An arginine on a loop between a helix and a strand marked the modelled binding site on this target, an ArsR/SmtB family transcription factor from Neorhizobium galegae. The binder was a 118-residue nanobody, numbered here sequentially rather than by an antibody scheme. All structures and changes in binding were computed predictions, and none was measured.

Target sequence: MTREFTFNAEKALARLELMSHPARYQVLEMVSGRELDVKTLVAAVGLKQSALSQHLKKLRDAGLVETRRDRQTIFYSCRDEAVGKILKTLSSLRSLRRIRS

Starting nanobody: QVQLQESGGGLVQAGGSLRLSCAASGTIFIFLLKGWYRQAPGKEREFVATIVLSGRAAYADSVKGRFTISRDNAKNTVYLQMNSLKPEDTAVYYCAVGDYESPFVMYWGQGTQVTVSS

The predicted pose of the binder on its target:
Amino acid sequence: MTREFTFNAEKALARLELMSHPARYQVLEMVSGRELDVKTLVAAVGLKQSALSQHLKKLRDAGLVETRRDRQTIFYSCRDEAVGKILKTLSSLRSLRRIRS
Amino acid sequence: QVQLQESGGGLVQAGGSLRLSCAASGTIFIFLLKGWYRQAPGKEREFVATIVLSGRAAYADSVKGRFTISRDNAKNTVYLQMNSLKPEDTAVYYCAVGDYESPFVMYWGQGTQVTVSS
């Protein structure tokens, strides 16, 4: 089997799988293009810190979020352009529903 | 191009309230809301609040419980209700948006001054 490369499809599916969980989706929404610390994310998502930490690990292991340490604080951000395009597409679907004229 | 206009700033006594508005205009139907930021004289611009399309909000520790962000997506407008204002809240308040495809590019409004007197 020559030239059967599916690695791009695998990356796309992995992103969609990770984004499908409500907590991970909310994290990616919040840290797409900004940095937030763990305490702020815990409060915003409404999960216990241990549960959120497991989701953050999955996102970090998949390369969808990055960390930056500032003293004793760890900030998360997402610079993944494909995640950004997915979020943009989802928001444009709502805009299409409102266009009637 | 996105154009941003903040309004609602002013002078208020400590303990008072203000409601800031940020209206977005232009040809962009969808923008990445970065949220509200503020800059006091001699300090770096700092994050204040954001709200995502799913409705979840995030706040800086210094304003949590006192400020509430909301958005009206039909009007491309974001609001910041500021209650129990303190002198340390004195700053120029900015709203910011970005591009989902270049997520760390920032488009800033002109800002609105909030001054809280003791």

In the starting model, that arginine, the target's Arg34, hydrogen-bonded to the nanobody's CDR1 backbone and to Thr50 in CDR2. The rest of CDR2 lay against the target helix bearing Gln26, Glu29 and Met30, while CDR3 reached the target's Arg79 and the helix bearing Lys85, Leu87 and Lys88. Each mutant was made from, and compared with, the best design so far, called the template.

Relative to the starting template, Lys34Trp + Arg56Glu made the predicted interaction weaker. The binder's Lys34, in CDR1, had hydrogen-bonded to the target's Gly33 and Arg34. Its Arg56, in CDR2, had rested on the target's Gln26 and Met30 and bonded to the Val45 backbone. The mutant could not be placed reliably, and either the bulky indole or the reversed charge may have been responsible.

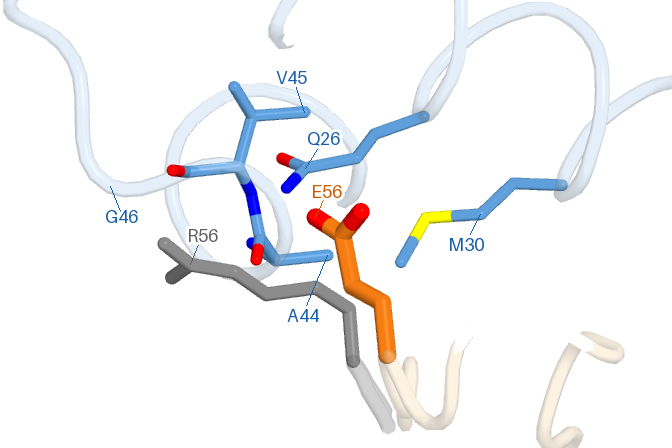
Arg56Glu laid onto the template's pose near the target's Gln26, Met30 and Val45, with the old side chain gray, the new one orange and target residues blue. Only one of the repeated predictions is pictured each time, with dashes for its possible hydrogen bonds; some don't hold up in repeat predictions, and the text doesn't count them.

Predicted binding by the Arg56Leu mutant surpassed that of the template. Leucine gave up the hydrogen bond to the target's Val45 but stayed against Gln26 and Met30, and the binder's Ala58 now also met Met30. A compact hydrocarbon side chain probably suited the methionine surface better than a long, charged one. This mutant became the template.

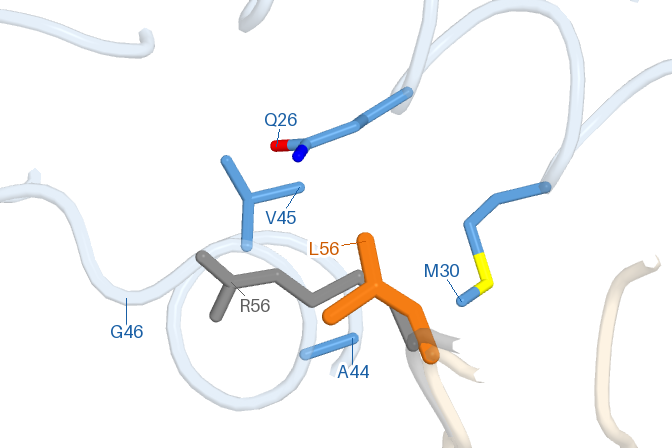
Arg56Leu beside the target's Gln26, Met30, Ala44 and Val45.

The Val52Gln mutant was dropped, as it was predicted to bind far worse. Val52, in CDR2, had been seated against the target's Glu29 and Met30. No dependable model of the new complex emerged, but a longer, polar side chain plausibly fitted poorly into the space valine had filled.

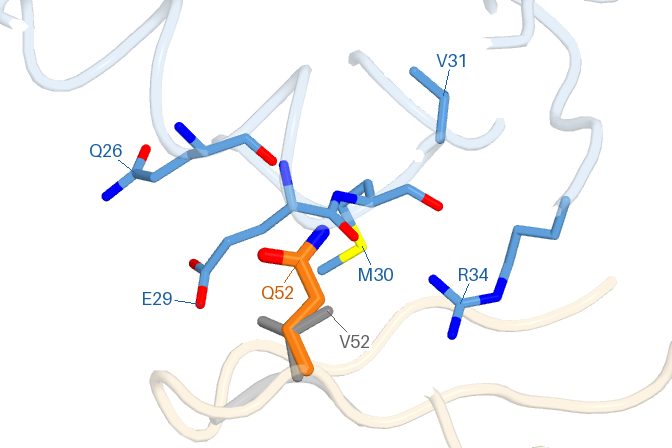
Val52Gln superimposed on the template's pose, near the target's Glu29, Met30 and Arg34.

Introduced into the template, Val52Leu severely compromised the predicted affinity. Leucine preserved the hydrophobic character of the side chain facing the target's Glu29 and Met30, yet the binding position again became uncertain. Polarity alone therefore seemed not to explain the glutamine result, and size or valine's branching close to the backbone probably mattered.

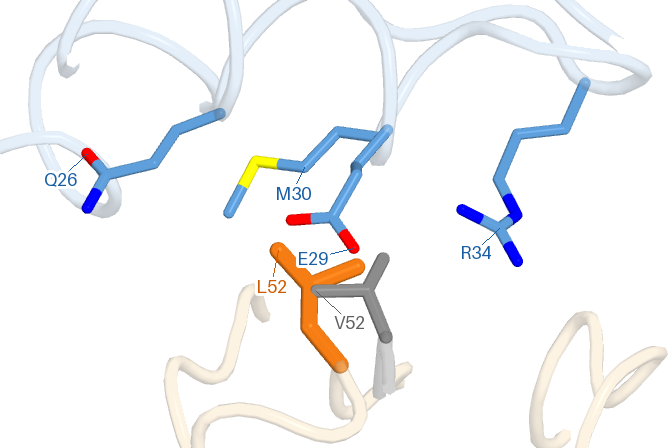
Val52Leu beside the target's Glu29, Met30 and Arg34.

Pro103Ile left the modelled interaction neither stronger nor weaker. This CDR3 proline had only grazed the target's Gly33 and Arg79, whereas isoleucine made fuller contact with Arg79. The extra contact at this apparently peripheral position brought no clear benefit, and the template kept proline.

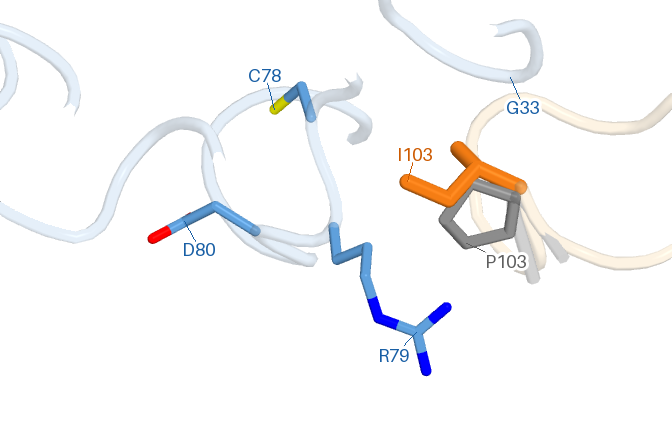
Pro103Ile near the target's Gly33 and Arg79.

Computed binding by the Leu32Phe + Thr50Ser mutant trailed far behind that of the template. The binder's Leu32, in CDR1, had brushed the target loop from Ser32 to Arg34, and Thr50 had both hydrogen-bonded to that arginine and lain against it. Serine retained a hydroxyl but lacked threonine's methyl group, while phenylalanine added bulk beside the loop. With no trustworthy structure, the two effects could not be separated.

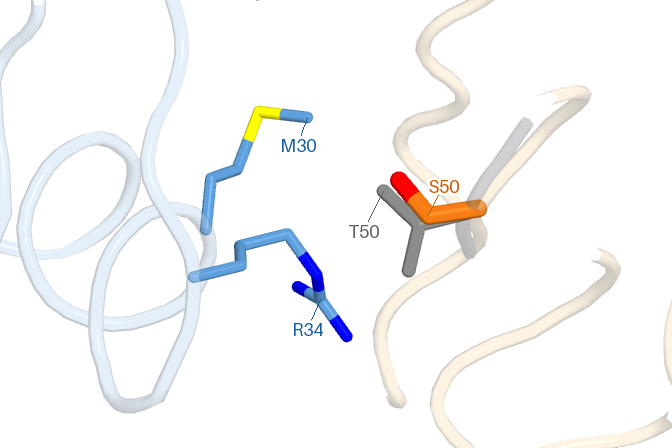
Thr50Ser beside the target's Met30 and Arg34.

The Lys34Met + Val105Arg mutant was discarded, with much poorer predicted binding and no well-defined complex. Methionine resembled lysine in shape but had no amino group to offer the backbone of the target's Gly33. The binder's Val105, in CDR3, had made no lasting target contact, although an arginine there could have disturbed its own loop or been repelled by this basic site.

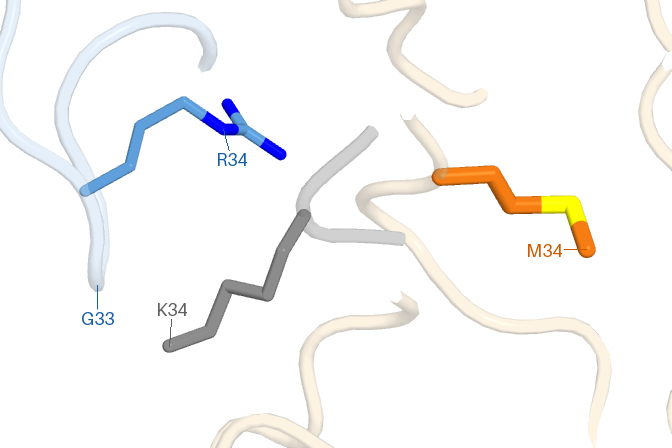
Lys34Met laid onto the template's pose beside the target's Gly33 and Arg34.

Together, Ser54Tyr + Leu56Phe gave a sharply reduced predicted affinity. In CDR2, Ser54 had hydrogen-bonded to the target's Glu29 through both backbone and side chain, and Leu56 had covered Gln26 and Met30. Two aromatic rings may have crowded this turn against the helix, though the mutant's placement was too uncertain to show it.

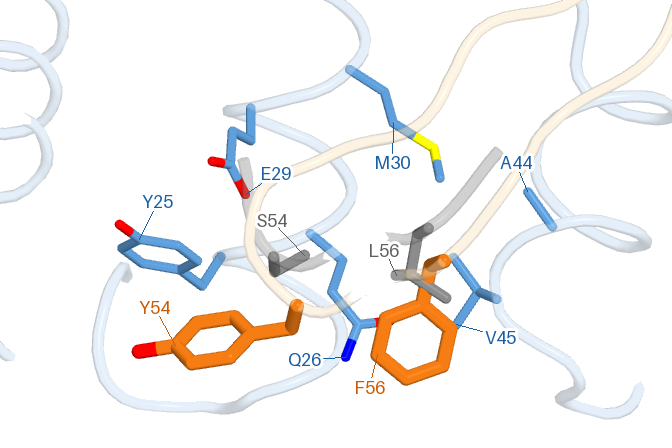
Ser54Tyr + Leu56Phe near the target's Gln26, Glu29 and Met30.

Compared with the template, Ala58Leu made the predicted interaction much weaker. The methyl group of this CDR2 alanine had sat against the target's Met30, and the mutant yielded no credible binding arrangement. As this was the only substitution, the likeliest reading was that the gap beside the methionine was too small for leucine.

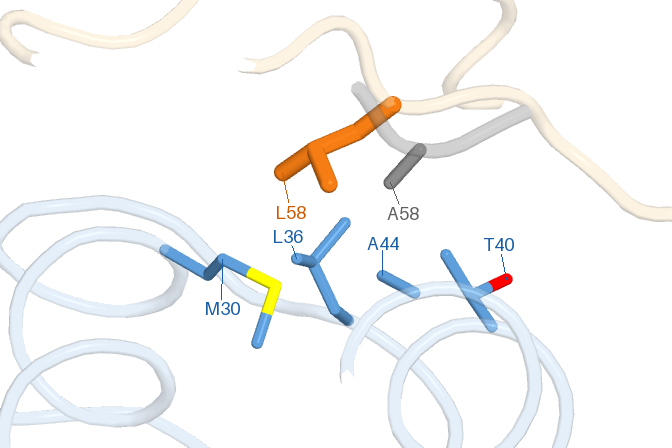
Ala58Leu among the target's Met30, Leu36, Thr40 and Ala44.

Predicted binding by the Leu53Ile + Tyr100Pro mutant fell well short of the template's, and its position on the target was unresolved. Leu53, in CDR2, had touched the target's Ser91, while Tyr100, in CDR3, had lain across Leu87 and Lys88. Proline removed the aromatic ring and constrained the loop backbone. That looked the more disruptive change, but it was not tested alone.

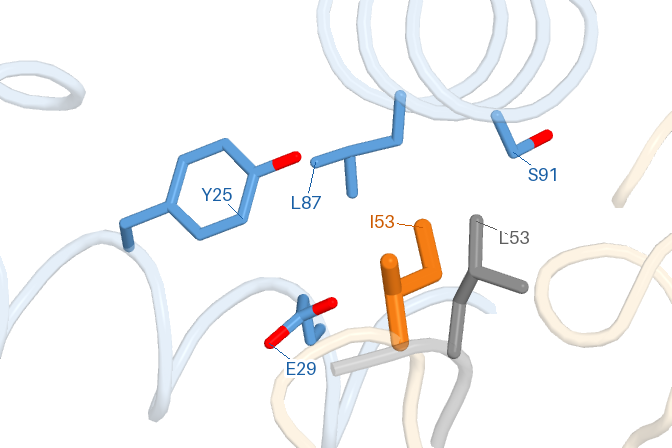
Leu53Ile near the target's Glu29, Leu87 and Ser91.

The Ser54Asp + Leu56Phe mutant was set aside, being predicted to bind far more weakly. Aspartate put a negative charge where serine had bonded to the target's Glu29, which would be expected to cause repulsion. However, no reliable structure was obtained, and both Ser54 mutants carried Leu56Phe, so a poor fit of phenylalanine against the target's Gln26 and Met30 could also have explained both.

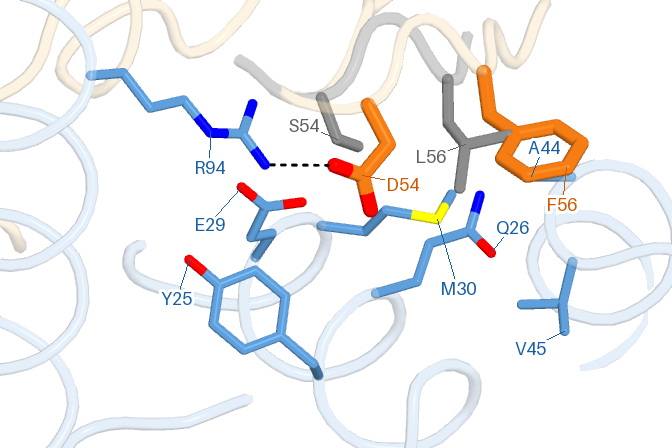
Ser54Asp + Leu56Phe near the target's Gln26, Glu29 and Met30.

With Lys34Tyr + Tyr100Asp, the computed affinity was badly compromised, and the model settled on no clear complex. The first substitution replaced the lysine that had bonded to the target's Gly33. The second removed the ring covering the target's Leu87 and Lys88. Aspartate might in principle have paired with Lys88, but it offered little to the leucine, and either substitution could have caused the decline.

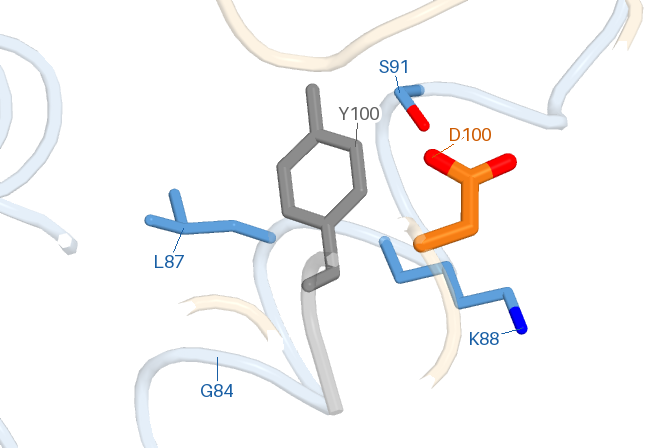
Tyr100Asp superimposed on the template's pose, near the target's Leu87, Lys88 and Ser91.

Against the template, Glu101Asp + Met106Phe made the predicted interaction stronger. In CDR3, the shorter aspartate preserved the salt bridge to the target's Lys88 while giving up glutamate's packing against Lys85 and Lys88. Phe106 lightly touched the target's Gly33, where methionine had made no consistent contact, and the framework's Asp61 settled against the target's Lys39. These small changes did not clearly account for the gain. Both substitutions joined Arg56Leu in the template.

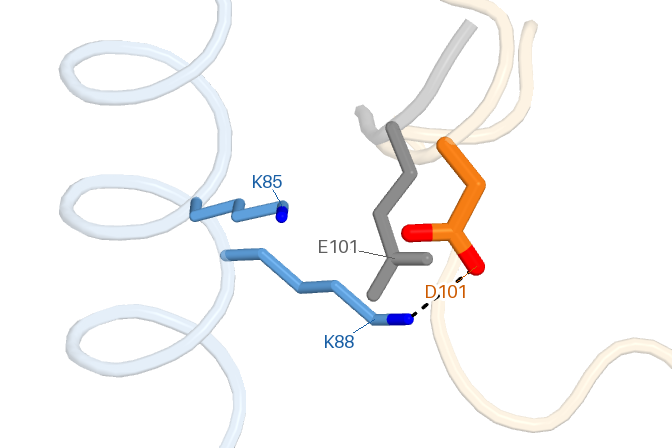
Glu101Asp beside the target's Lys85 and Lys88.

Modelled binding by the Leu33Ser + Tyr100Phe mutant lagged far behind that of the template. Phenylalanine still covered the target's Leu87 and Lys88. The binder's Ser33 hydrogen-bonded to the target's Arg34, replacing the backbone bond made by Leu33, but the neighboring Lys34 lost its hold on the target's Gly33 and Arg34. This suggested that leucine had helped to shape CDR1, although a role for the missing tyrosine hydroxyl could not be excluded.

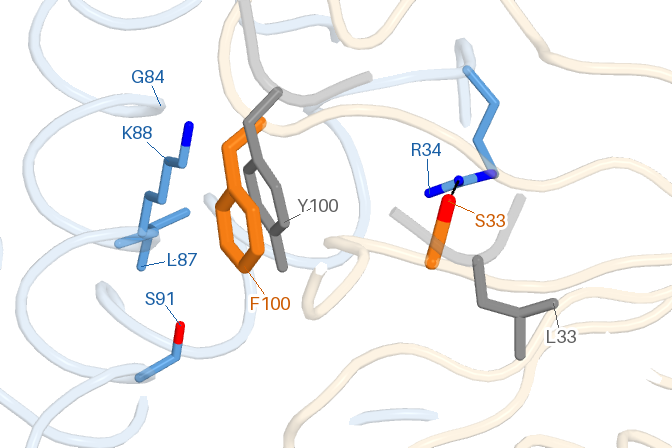
Leu33Ser + Tyr100Phe with the target's Arg34, Leu87 and Lys88.

The Leu32His + Leu53Ser mutant was kept as the new template, since it was predicted to bind better. Where Leu32 had only skimmed the target loop, histidine lay against the target's Ser32 and hydrogen-bonded to its backbone. Ser53 hydrogen-bonded to the target's Glu29, replacing leucine's backbone bond to that residue and its contact with Ser91. The binder's Lys34 no longer packed against Gly33 but kept its hydrogen bonds. Both new side chains had found polar partners, and either or both may have supplied the gain.

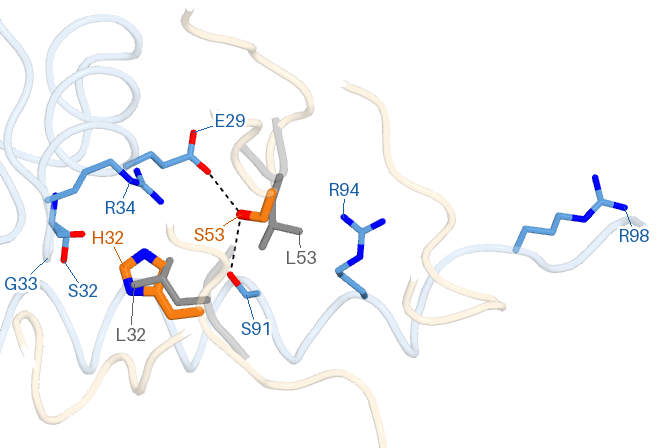
Leu32His + Leu53Ser near the target's Glu29, Ser32 and Ser91.

Placed in this template, Gly98Gln greatly lowered the predicted affinity. The CDR3 glycine had made no regular target contact, whereas glutamine bonded to the backbone of the target's Ser32. The nanobody shifted, bringing its Tyr37 to the target's Arg34, Pro103 to Gly84 and Phe104 to Asp80. Meanwhile, its His32, Leu33 and Lys34 lost hydrogen bonds to the target loop. The added side chain appeared to have displaced CDR1, at a cost the new contacts did not repay.

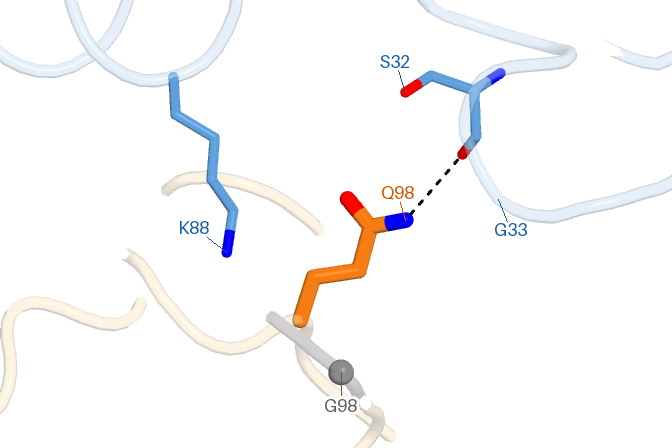
Gly98Gln near the target's Ser32, Gly33 and Lys88.

Relative to the updated template, Val52Leu again made the predicted interaction far weaker. This time the model showed leucine still against the target's Glu29 and Met30, but the binder's Ser54 lost its bonds to Glu29, and its Lys34 lost the bond to Gly33. New links from the binder's Ser53 to the target's Arg94 and from Asp99 to Lys88 did not compensate. The larger side chain probably pushed its neighbors out of register, consistent with both earlier substitutions here.

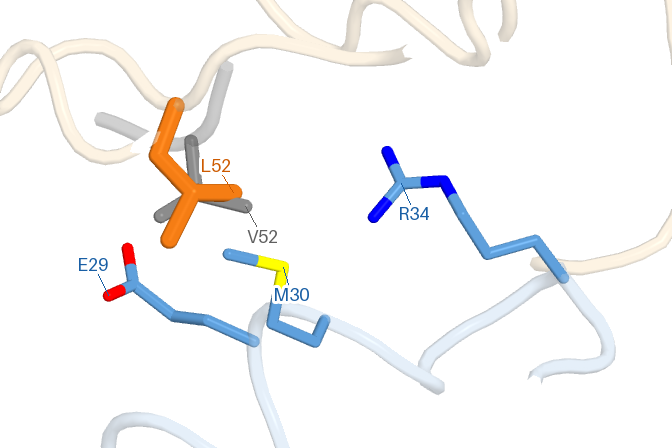
Val52Leu beside the target's Glu29, Met30 and Arg34.

The best design overall carried Leu32His + Leu53Ser + Arg56Leu + Glu101Asp + Met106Phe. It was predicted to bind far better than the starting nanobody, and its interface was modelled with moderate confidence.

Final nanobody: QVQLQESGGGLVQAGGSLRLSCAASGTIFIFHLKGWYRQAPGKEREFVATIVSSGLAAYADSVKGRFTISRDNAKNTVYLQMNSLKPEDTAVYYCAVGDYDSPFVFYWGQGTQVTVSS

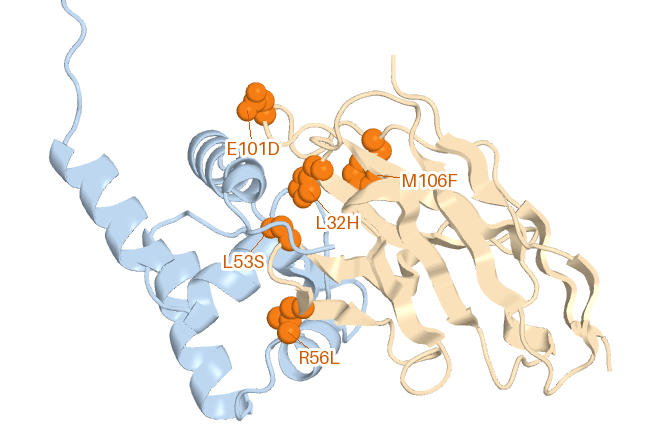
The final complex, with the target pale blue, the binder pale orange and the side chains that differ from the start shown as orange spheres.

Taken together, the predictions favored a binder that held the target's Ser32 to Arg34 loop through hydrogen bonds from His32, the Leu33 backbone, Lys34 and Thr50. Around the target's Met30, they favored closely fitting hydrophobic side chains: Val52, Leu56 and Ala58. The target's Glu29 was served by small hydroxyl-bearing residues, Ser53 and Ser54. In CDR3, the preferred design placed an aromatic residue at position 100 over the target's Leu87 and Lys88, an acid at 101 for Lys88, and Phe104 against Gly33, Arg34 and Arg79. From the framework, Phe47 met the target's Leu36 and Asp61 paired with Lys39, though these two and Phe104 were never varied.

The clearest thing to avoid was extra bulk at the binder's Val52, Ala58 or Gly98, where single substitutions sharply reduced predicted binding. Replacing its Leu33, Lys34, Thr50, Ser54 or Tyr100 was also disfavored, but only in pairs of substitutions that left the cause uncertain. New contacts did not help when they came at the expense of the hydrogen bonds to the target's loop and Glu29.